Minibinder variants against a Streptomyces ATPase domain

A histidine on a β-strand, offering both its ring and its backbone to a partner, marks the site on the target, a histidine kinase/HSP90-like ATPase domain-containing protein from Streptomyces. Beside the strand lies a largely nonpolar helix face. All structures and binding effects described here are computed, and none has been measured.

Target sequence: MATVSPSWNYTLHLPHDPRAPGVARGALRLMLAAHGMPELAPTAELLAAELLANSHRHTKGPYALRVRSAEPGRLRVAVWDTDPRVPPGFSDRDGPLPSLDAEDGRGLHLVRSCADAWGASVLRELGASKGGKLLWAECGNGVTKW

Starting 90-residue minibinder: MNEKEQKKFFKKLKKLQERVFQEMLEYFDKVKKMGSDEAMEGAKEYPDANFEFFRQFLEGLKEQGVSKKYIKKLAELLKKMEKEIEKLSQ

Computed backbone of the complex, before any changes:
Amino acid sequence: MATVSPSWNYTLHLPHDPRAPGVARGALRLMLAAHGMPELAPTAELLAAELLANSHRHTKGPYALRVRSAEPGRLRVAVWDTDPRVPPGFSDRDGPLPSLDAEDGRGLHLVRSCADAWGASVLRELGASKGGKLLWAECGNGVTKW
Amino acid sequence: MNEKEQKKFFKKLKKLQERVFQEMLEYFDKVKKMGSDEAMEGAKEYPDANFEFFRQFLEGLKEQGVSKKYIKKLAELLKKMEKEIEKLSQ
Repeated sequence: MATVSPSWNYTLHLPHDPRAPGVARGALRLMLAAHGMPELAPTAELLAAELLANSHRHTKGPYALRVRSAEPGRLRVAVWDTDPRVPPGFSDRDGPLPSLDAEDGRGLHLVRSCADAWGASVLRELGASKGGKLLWAECGNGVTKW
Repeated sequence: MNEKEQKKFFKKLKKLQERVFQEMLEYFDKVKKMGSDEAMEGAKEYPDANFEFFRQFLEGLKEQGVSKKYIKKLAELLKKMEKEIEKLSQ
């Protein structure tokens, strides 16, 4: 079986619905299998689930899963949502949450613990493009940090 | 992928397409019952974006040499789903 190495990317839009992690999990497994990276599925599913849960909890609108690989064995998982506010730990320029012990930060703690790298982008609304934010995390086949 | 592996992958992808489509129908119906123009506008973009996702995915499978038979079946299913959603959005 030939290994697929070229860069690739997909965006899957999801409703504001508790079933979104299940859809994302299924899609991620198929993407990774199709591109010769099935071993990344458990980590990718964890990252996606936590990022989606954050978006679900803090927005009323739809959200989207973006998955890309620019090189073999490396994967970026990202979630777009309509709220431009970046959570603590994904940008030093954002202030902390009003509560020191906010529970909504615990899932993102898992992202930071399991990912090789992470970050955020704030998206301006331009023409027909919707604004909001993109939270992302990366993982790969290299030496496992955990 | 050999023929056995392609058939198994096709079945899983078809199931995913059907699952996503069912959730789009349910979401679209929920939004229509809310009566909000803003929510309705957002709901109309959701199906188009996901049809683009599946089209992109099918292109990736073509590049990997997956049988035209499976690609055609998935594309036909997608076209039927797109027509059904278009009718509901009127």

Initially, binder helix 1 lies along the target helix from Arg19 to Ala34, while binder helix 2 covers the target strand around Tyr10 and His13. Each design is made from, and compared with, the best so far, called the incumbent. Mutations always refer to the binder.

1. Glu45Arg leaves the ranking essentially unchanged. The glutamate, on helix 2, forms a salt bridge with target Lys130, whereas the arginine finds no lasting partner. The ion pair probably contributes little, and the starting design remains the incumbent.

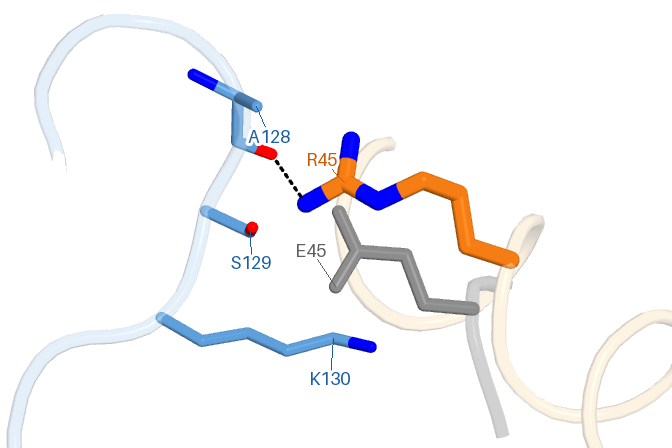
Glu45Arg near target Ala128, Ser129 and Lys130, with the old side chain gray, the new one orange and target residues blue. Throughout, dashed lines are the polar contacts of just the one model drawn; only those that persist from model to model count as bonds in the text.

2. Val66Phe comes out far ahead in the prediction. This loop valine makes no stable contact, but the longer phenylalanine reaches target Ala34, plausibly burying more nonpolar surface. Binder Lys12, Arg19 and Asn50 lose their packing against target Leu30, Val23 and His13, respectively. The mutation is carried forward.

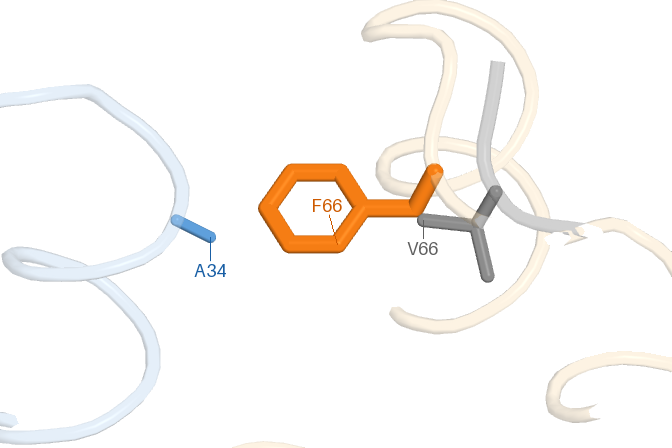
Val66Phe beside target Ala34.

3. Phe57Lys ranks far lower. In the incumbent, this helix 2 ring sits among target Tyr10, Leu30, Met31 and Ala34, spanning strand and helix. The lysine variant cannot be placed reliably on the target, probably because a charge is costly to bury in such a hydrophobic patch.

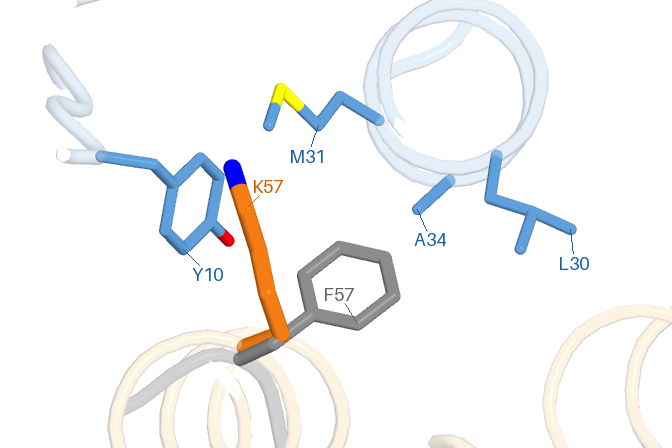
Phe57Lys, laid onto the earlier pose, with target Tyr10, Leu30, Met31 and Ala34.

4. Phe9Asp+Arg19Phe is computed to be strongly unfavorable. On helix 1, Phe9 covers target Leu30, Ala33 and Ala34, and binder Arg19 rests against target Gly22. With both replaced, no dependable binding mode emerges. A carboxylate facing nonpolar residues is the likelier problem, although the two effects are not separated.

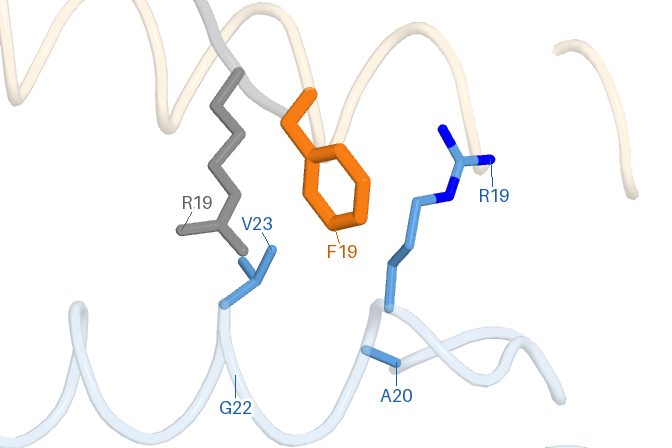
Binder Arg19Phe with target Arg19, Ala20, Gly22 and Val23.

5. With Asn50Val, the design falls far behind in the prediction. The asparagine, on helix 2, hydrogen-bonds to the backbone of target His13. Valine, whose side chain cannot make that bond, only grazes His13, and the binder shifts. The amide may hold the helix in register with the strand.

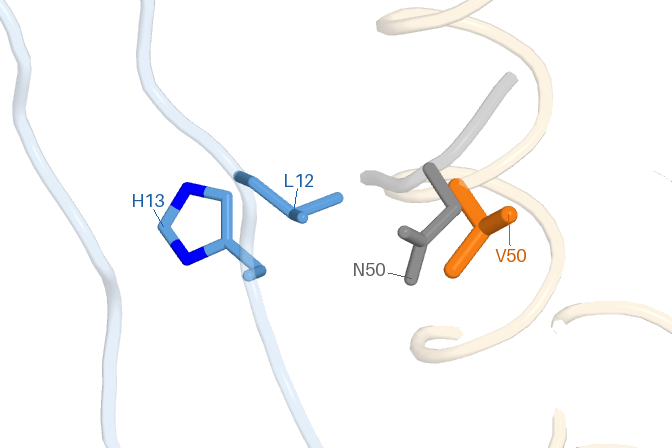
Asn50Val with target Leu12 and His13.

6. Gln22Lys ranks level with the incumbent and is not kept. Neither side chain at this helix 1 position engages the target consistently. Binder Leu16 gains contact with target Val23, and binder Asn50 packs against target His13, without evident benefit.

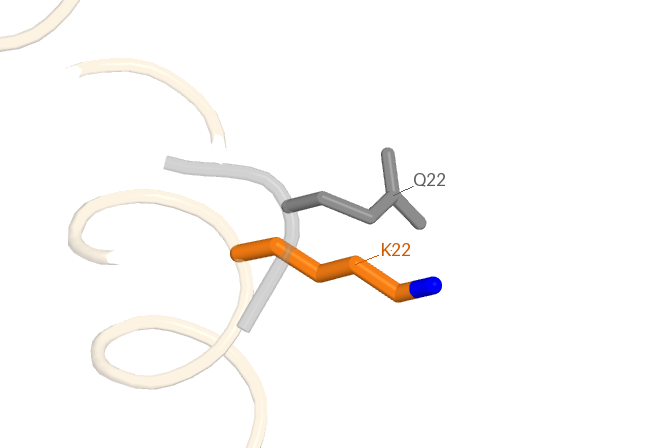
Gln22Lys, with no target residue near enough to be drawn.

7. Leu16Phe+Phe53Met ranks much lower. Leu16, on helix 1, fits against target Gly26, Ala27 and Leu30, while Phe53, on helix 2, meets target Tyr10, Leu12 and Met31. The variant's placement is uncertain. Crowding at position 16, loss of the ring at 53, or both could be responsible.

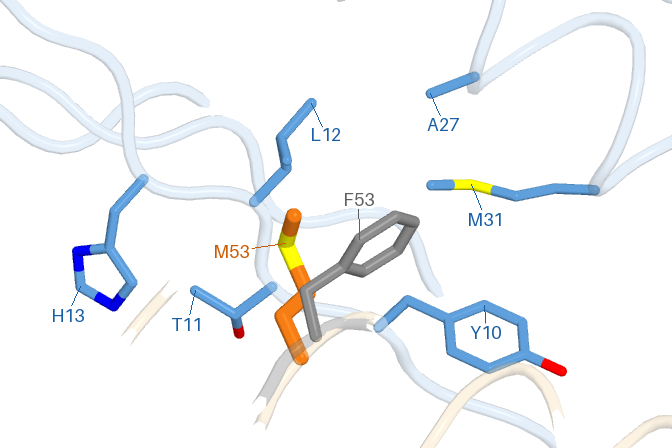
Phe53Met, laid onto the earlier pose, with target Tyr10 to His13, Ala27 and Met31.

8. Phe57Tyr is computed to be highly unfavorable. The phenylalanine's contacts with target Tyr10, Leu30, Met31 and Ala34 give way to a different binding arrangement, in which tyrosine meets target Leu12, Val23 and Ala27. Together with the lysine result, this suggests that the original pocket accepts polar groups poorly, even a single hydroxyl.

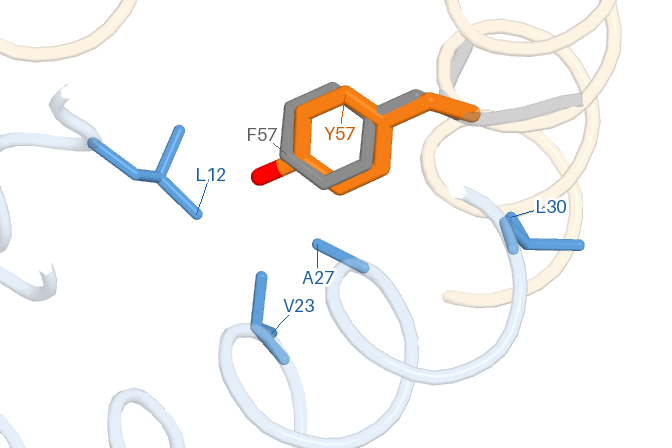
Phe57Tyr, with the old binder laid onto the new pose, near target Leu12, Val23, Ala27 and Leu30.

9. Phe9Leu+Gln64Phe comes out far behind in the prediction. The mutations remove the ring covering target Leu30, Ala33 and Ala34 and put a bulky hydrophobe where Gln64, on helix 2, touches target His35. The modelled complex is too uncertain to show new contacts, and either change could account for the loss.

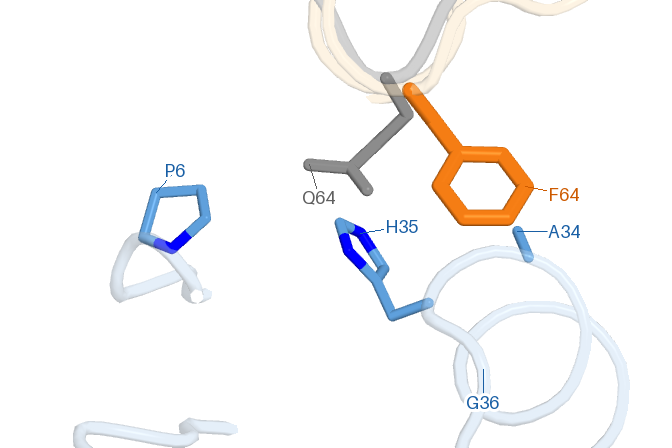
Gln64Phe with target Pro6, Ala34, His35 and Gly36.

10. Phe9Val ranks far below the incumbent. Where phenylalanine spans target Leu30, Ala33 and Ala34, valine scarcely reaches Leu30. Binder Asn50 also loses its hydrogen bond to target His13, and binder Phe66 its contact with target Ala34. Hydrophobicity alone seems insufficient here, and the large ring may help seat the whole binder.

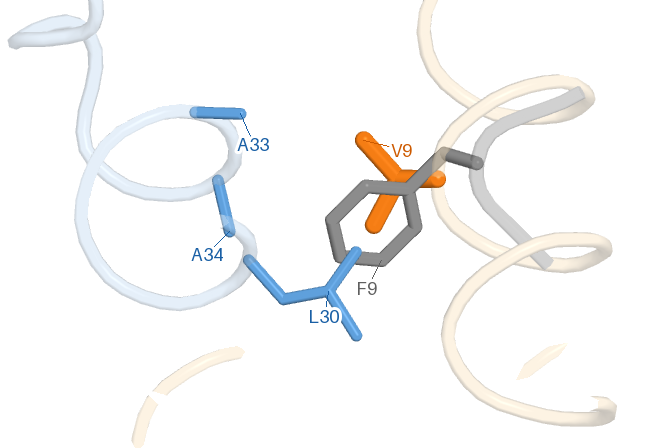
Phe9Val with target Leu30, Ala33 and Ala34.

11. Leu61Ile+Met81Leu is computed to be favorable, and both mutations enter the incumbent. Position 61, on helix 2, only brushes target Ala34 before and after, and position 81, on helix 3, has no persistent target contact. Binder Asn50 gains packing on target His13, while binder Glu23 loses its packing on target Arg19. These contacts do not explain the gain, which might reflect packing within the binder.

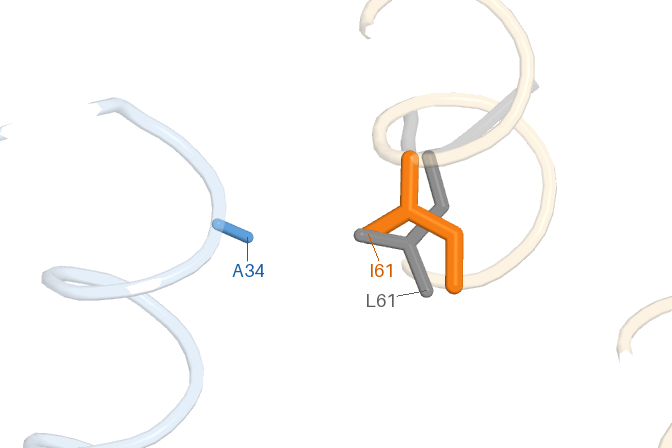
Leu61Ile beside target Ala34.

12. Glu23Phe ranks higher and becomes the incumbent. The glutamate, on helix 1, makes only glancing contact with target Pro15, Arg19 and Val23. Phenylalanine packs against all of them, as well as target Asp17 and Ala20, and its ring probably suits the nonpolar carbons where the target's loop joins its helix. Elsewhere, binder Met1 and Lys12 pick up target Ala33 and Leu30, respectively, and binder Tyr46 leaves target Pro15.

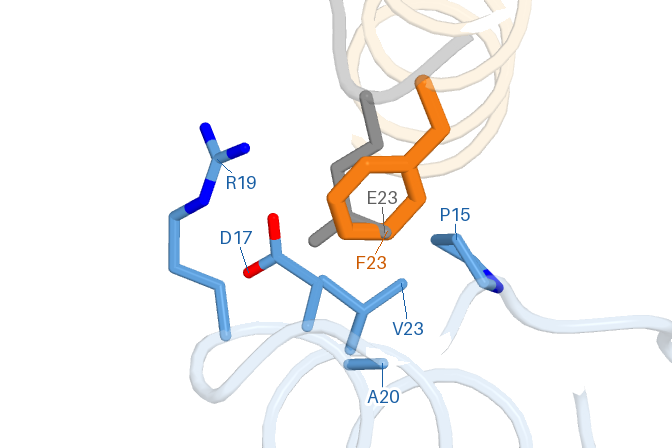
Glu23Phe with target Pro15, Asp17, Arg19, Ala20 and Val23.

13. The prediction puts Leu16Gly+Phe23Asn far behind, with no trustworthy placement on the target. Glycine removes the side chain lying against target Ala27 and Leu30 and may loosen helix 1. Asparagine substitutes a small polar group for the ring between target Pro15 and Val23. The cost cannot be divided between them.

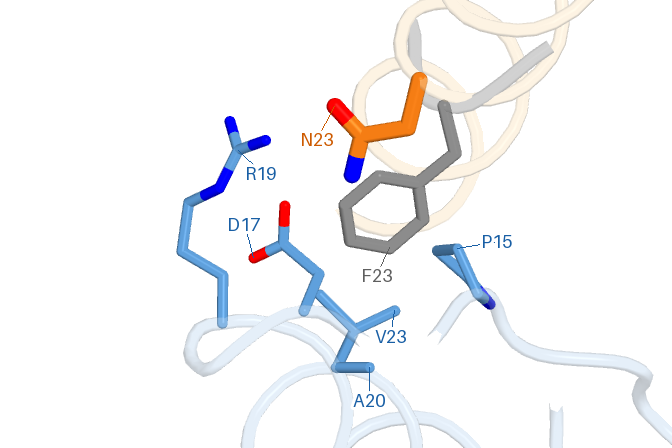
Phe23Asn, laid onto the earlier pose, with target Pro15, Asp17, Arg19, Ala20 and Val23.

14. Arg19Val is computed to be neutral, so the incumbent stands. Valine touches target Val23 as the arginine does, although binder Phe23 loses contact with target Asp17. The positive charge appears dispensable.

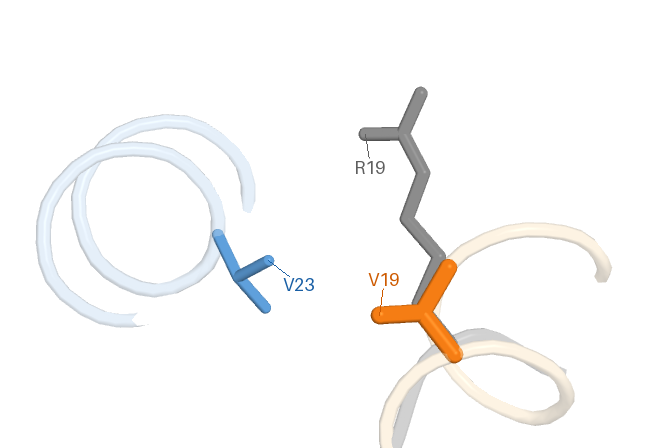
Binder Arg19Val beside target Val23.

15. Arg19Ala ranks about the same as the incumbent and is not retained. Even a methyl group preserves the contact with target Val23, suggesting that little of the arginine's length is needed.

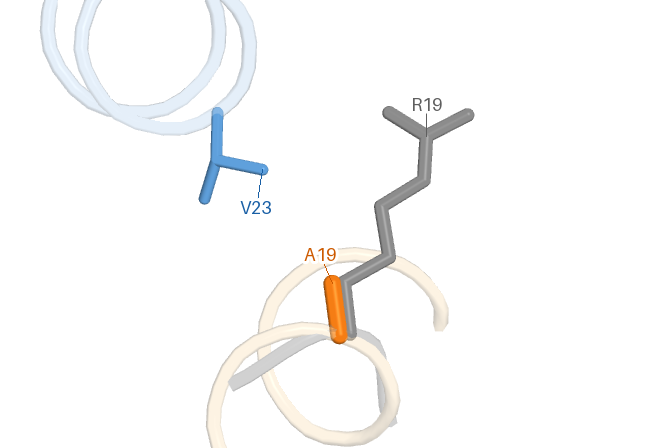
Binder Arg19Ala beside target Val23.

16. Pro47Ala comes out even in the prediction, and the proline stays. Neither residue at this helix 2 position makes sustained contact with the target. Alanine generally suits helices better, and binder Tyr46 regains target Pro15, but no advantage follows.

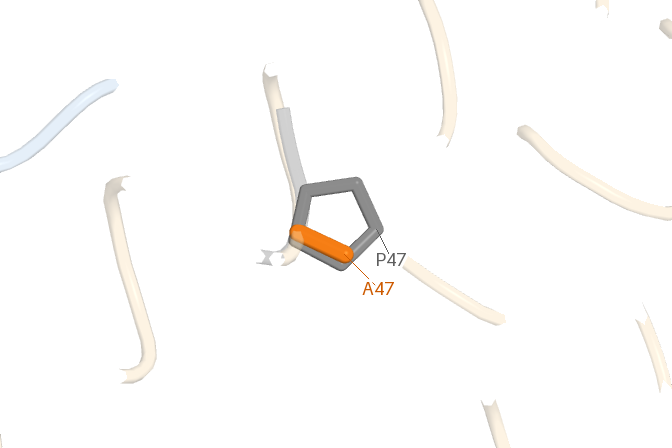
Pro47Ala, with no target residue within drawing distance.

The best of the series is design 12, which carries Glu23Phe+Leu61Ile+Val66Phe+Met81Leu. It ranks far higher than the starting design, and its interface is predicted with confidence.

Final sequence: MNEKEQKKFFKKLKKLQERVFQFMLEYFDKVKKMGSDEAMEGAKEYPDANFEFFRQFLEGIKEQGFSKKYIKKLAELLKKLEKEIEKLSQ

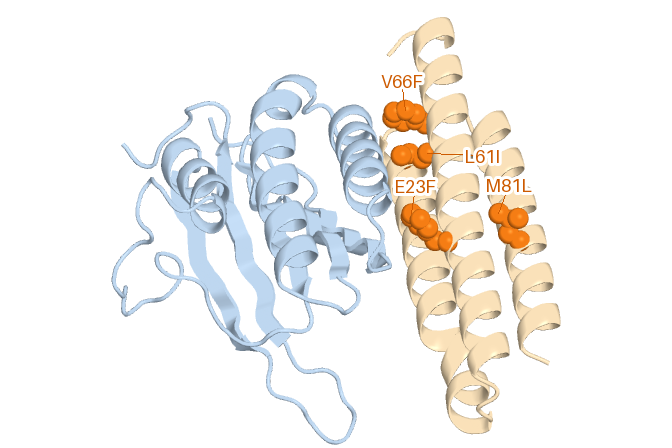
The final complex, with the target pale blue, the binder pale orange and the side chains that differ from the start as orange spheres.

The predictions favor a binder that covers this target's nonpolar surface with phenylalanines: Phe9 over target Leu30, Ala33 and Ala34, Phe57 between target Tyr10 and the helix, Phe66 against target Ala34, and Phe23 between target Pro15 and Val23. They also favor asparagine at binder position 50, hydrogen-bonded to the backbone of target His13. Binder Leu16 and Phe53 appear worth preserving and Ile61 with Leu81 worth adopting, although that evidence comes only from paired mutations.

Binder positions 19, 22, 45 and 47 tolerate the single substitutions examined. The changes to avoid, according to the predictions, are a charge or hydroxyl at position 57, a small side chain at position 9, and loss of the hydrogen-bonding amide at position 50.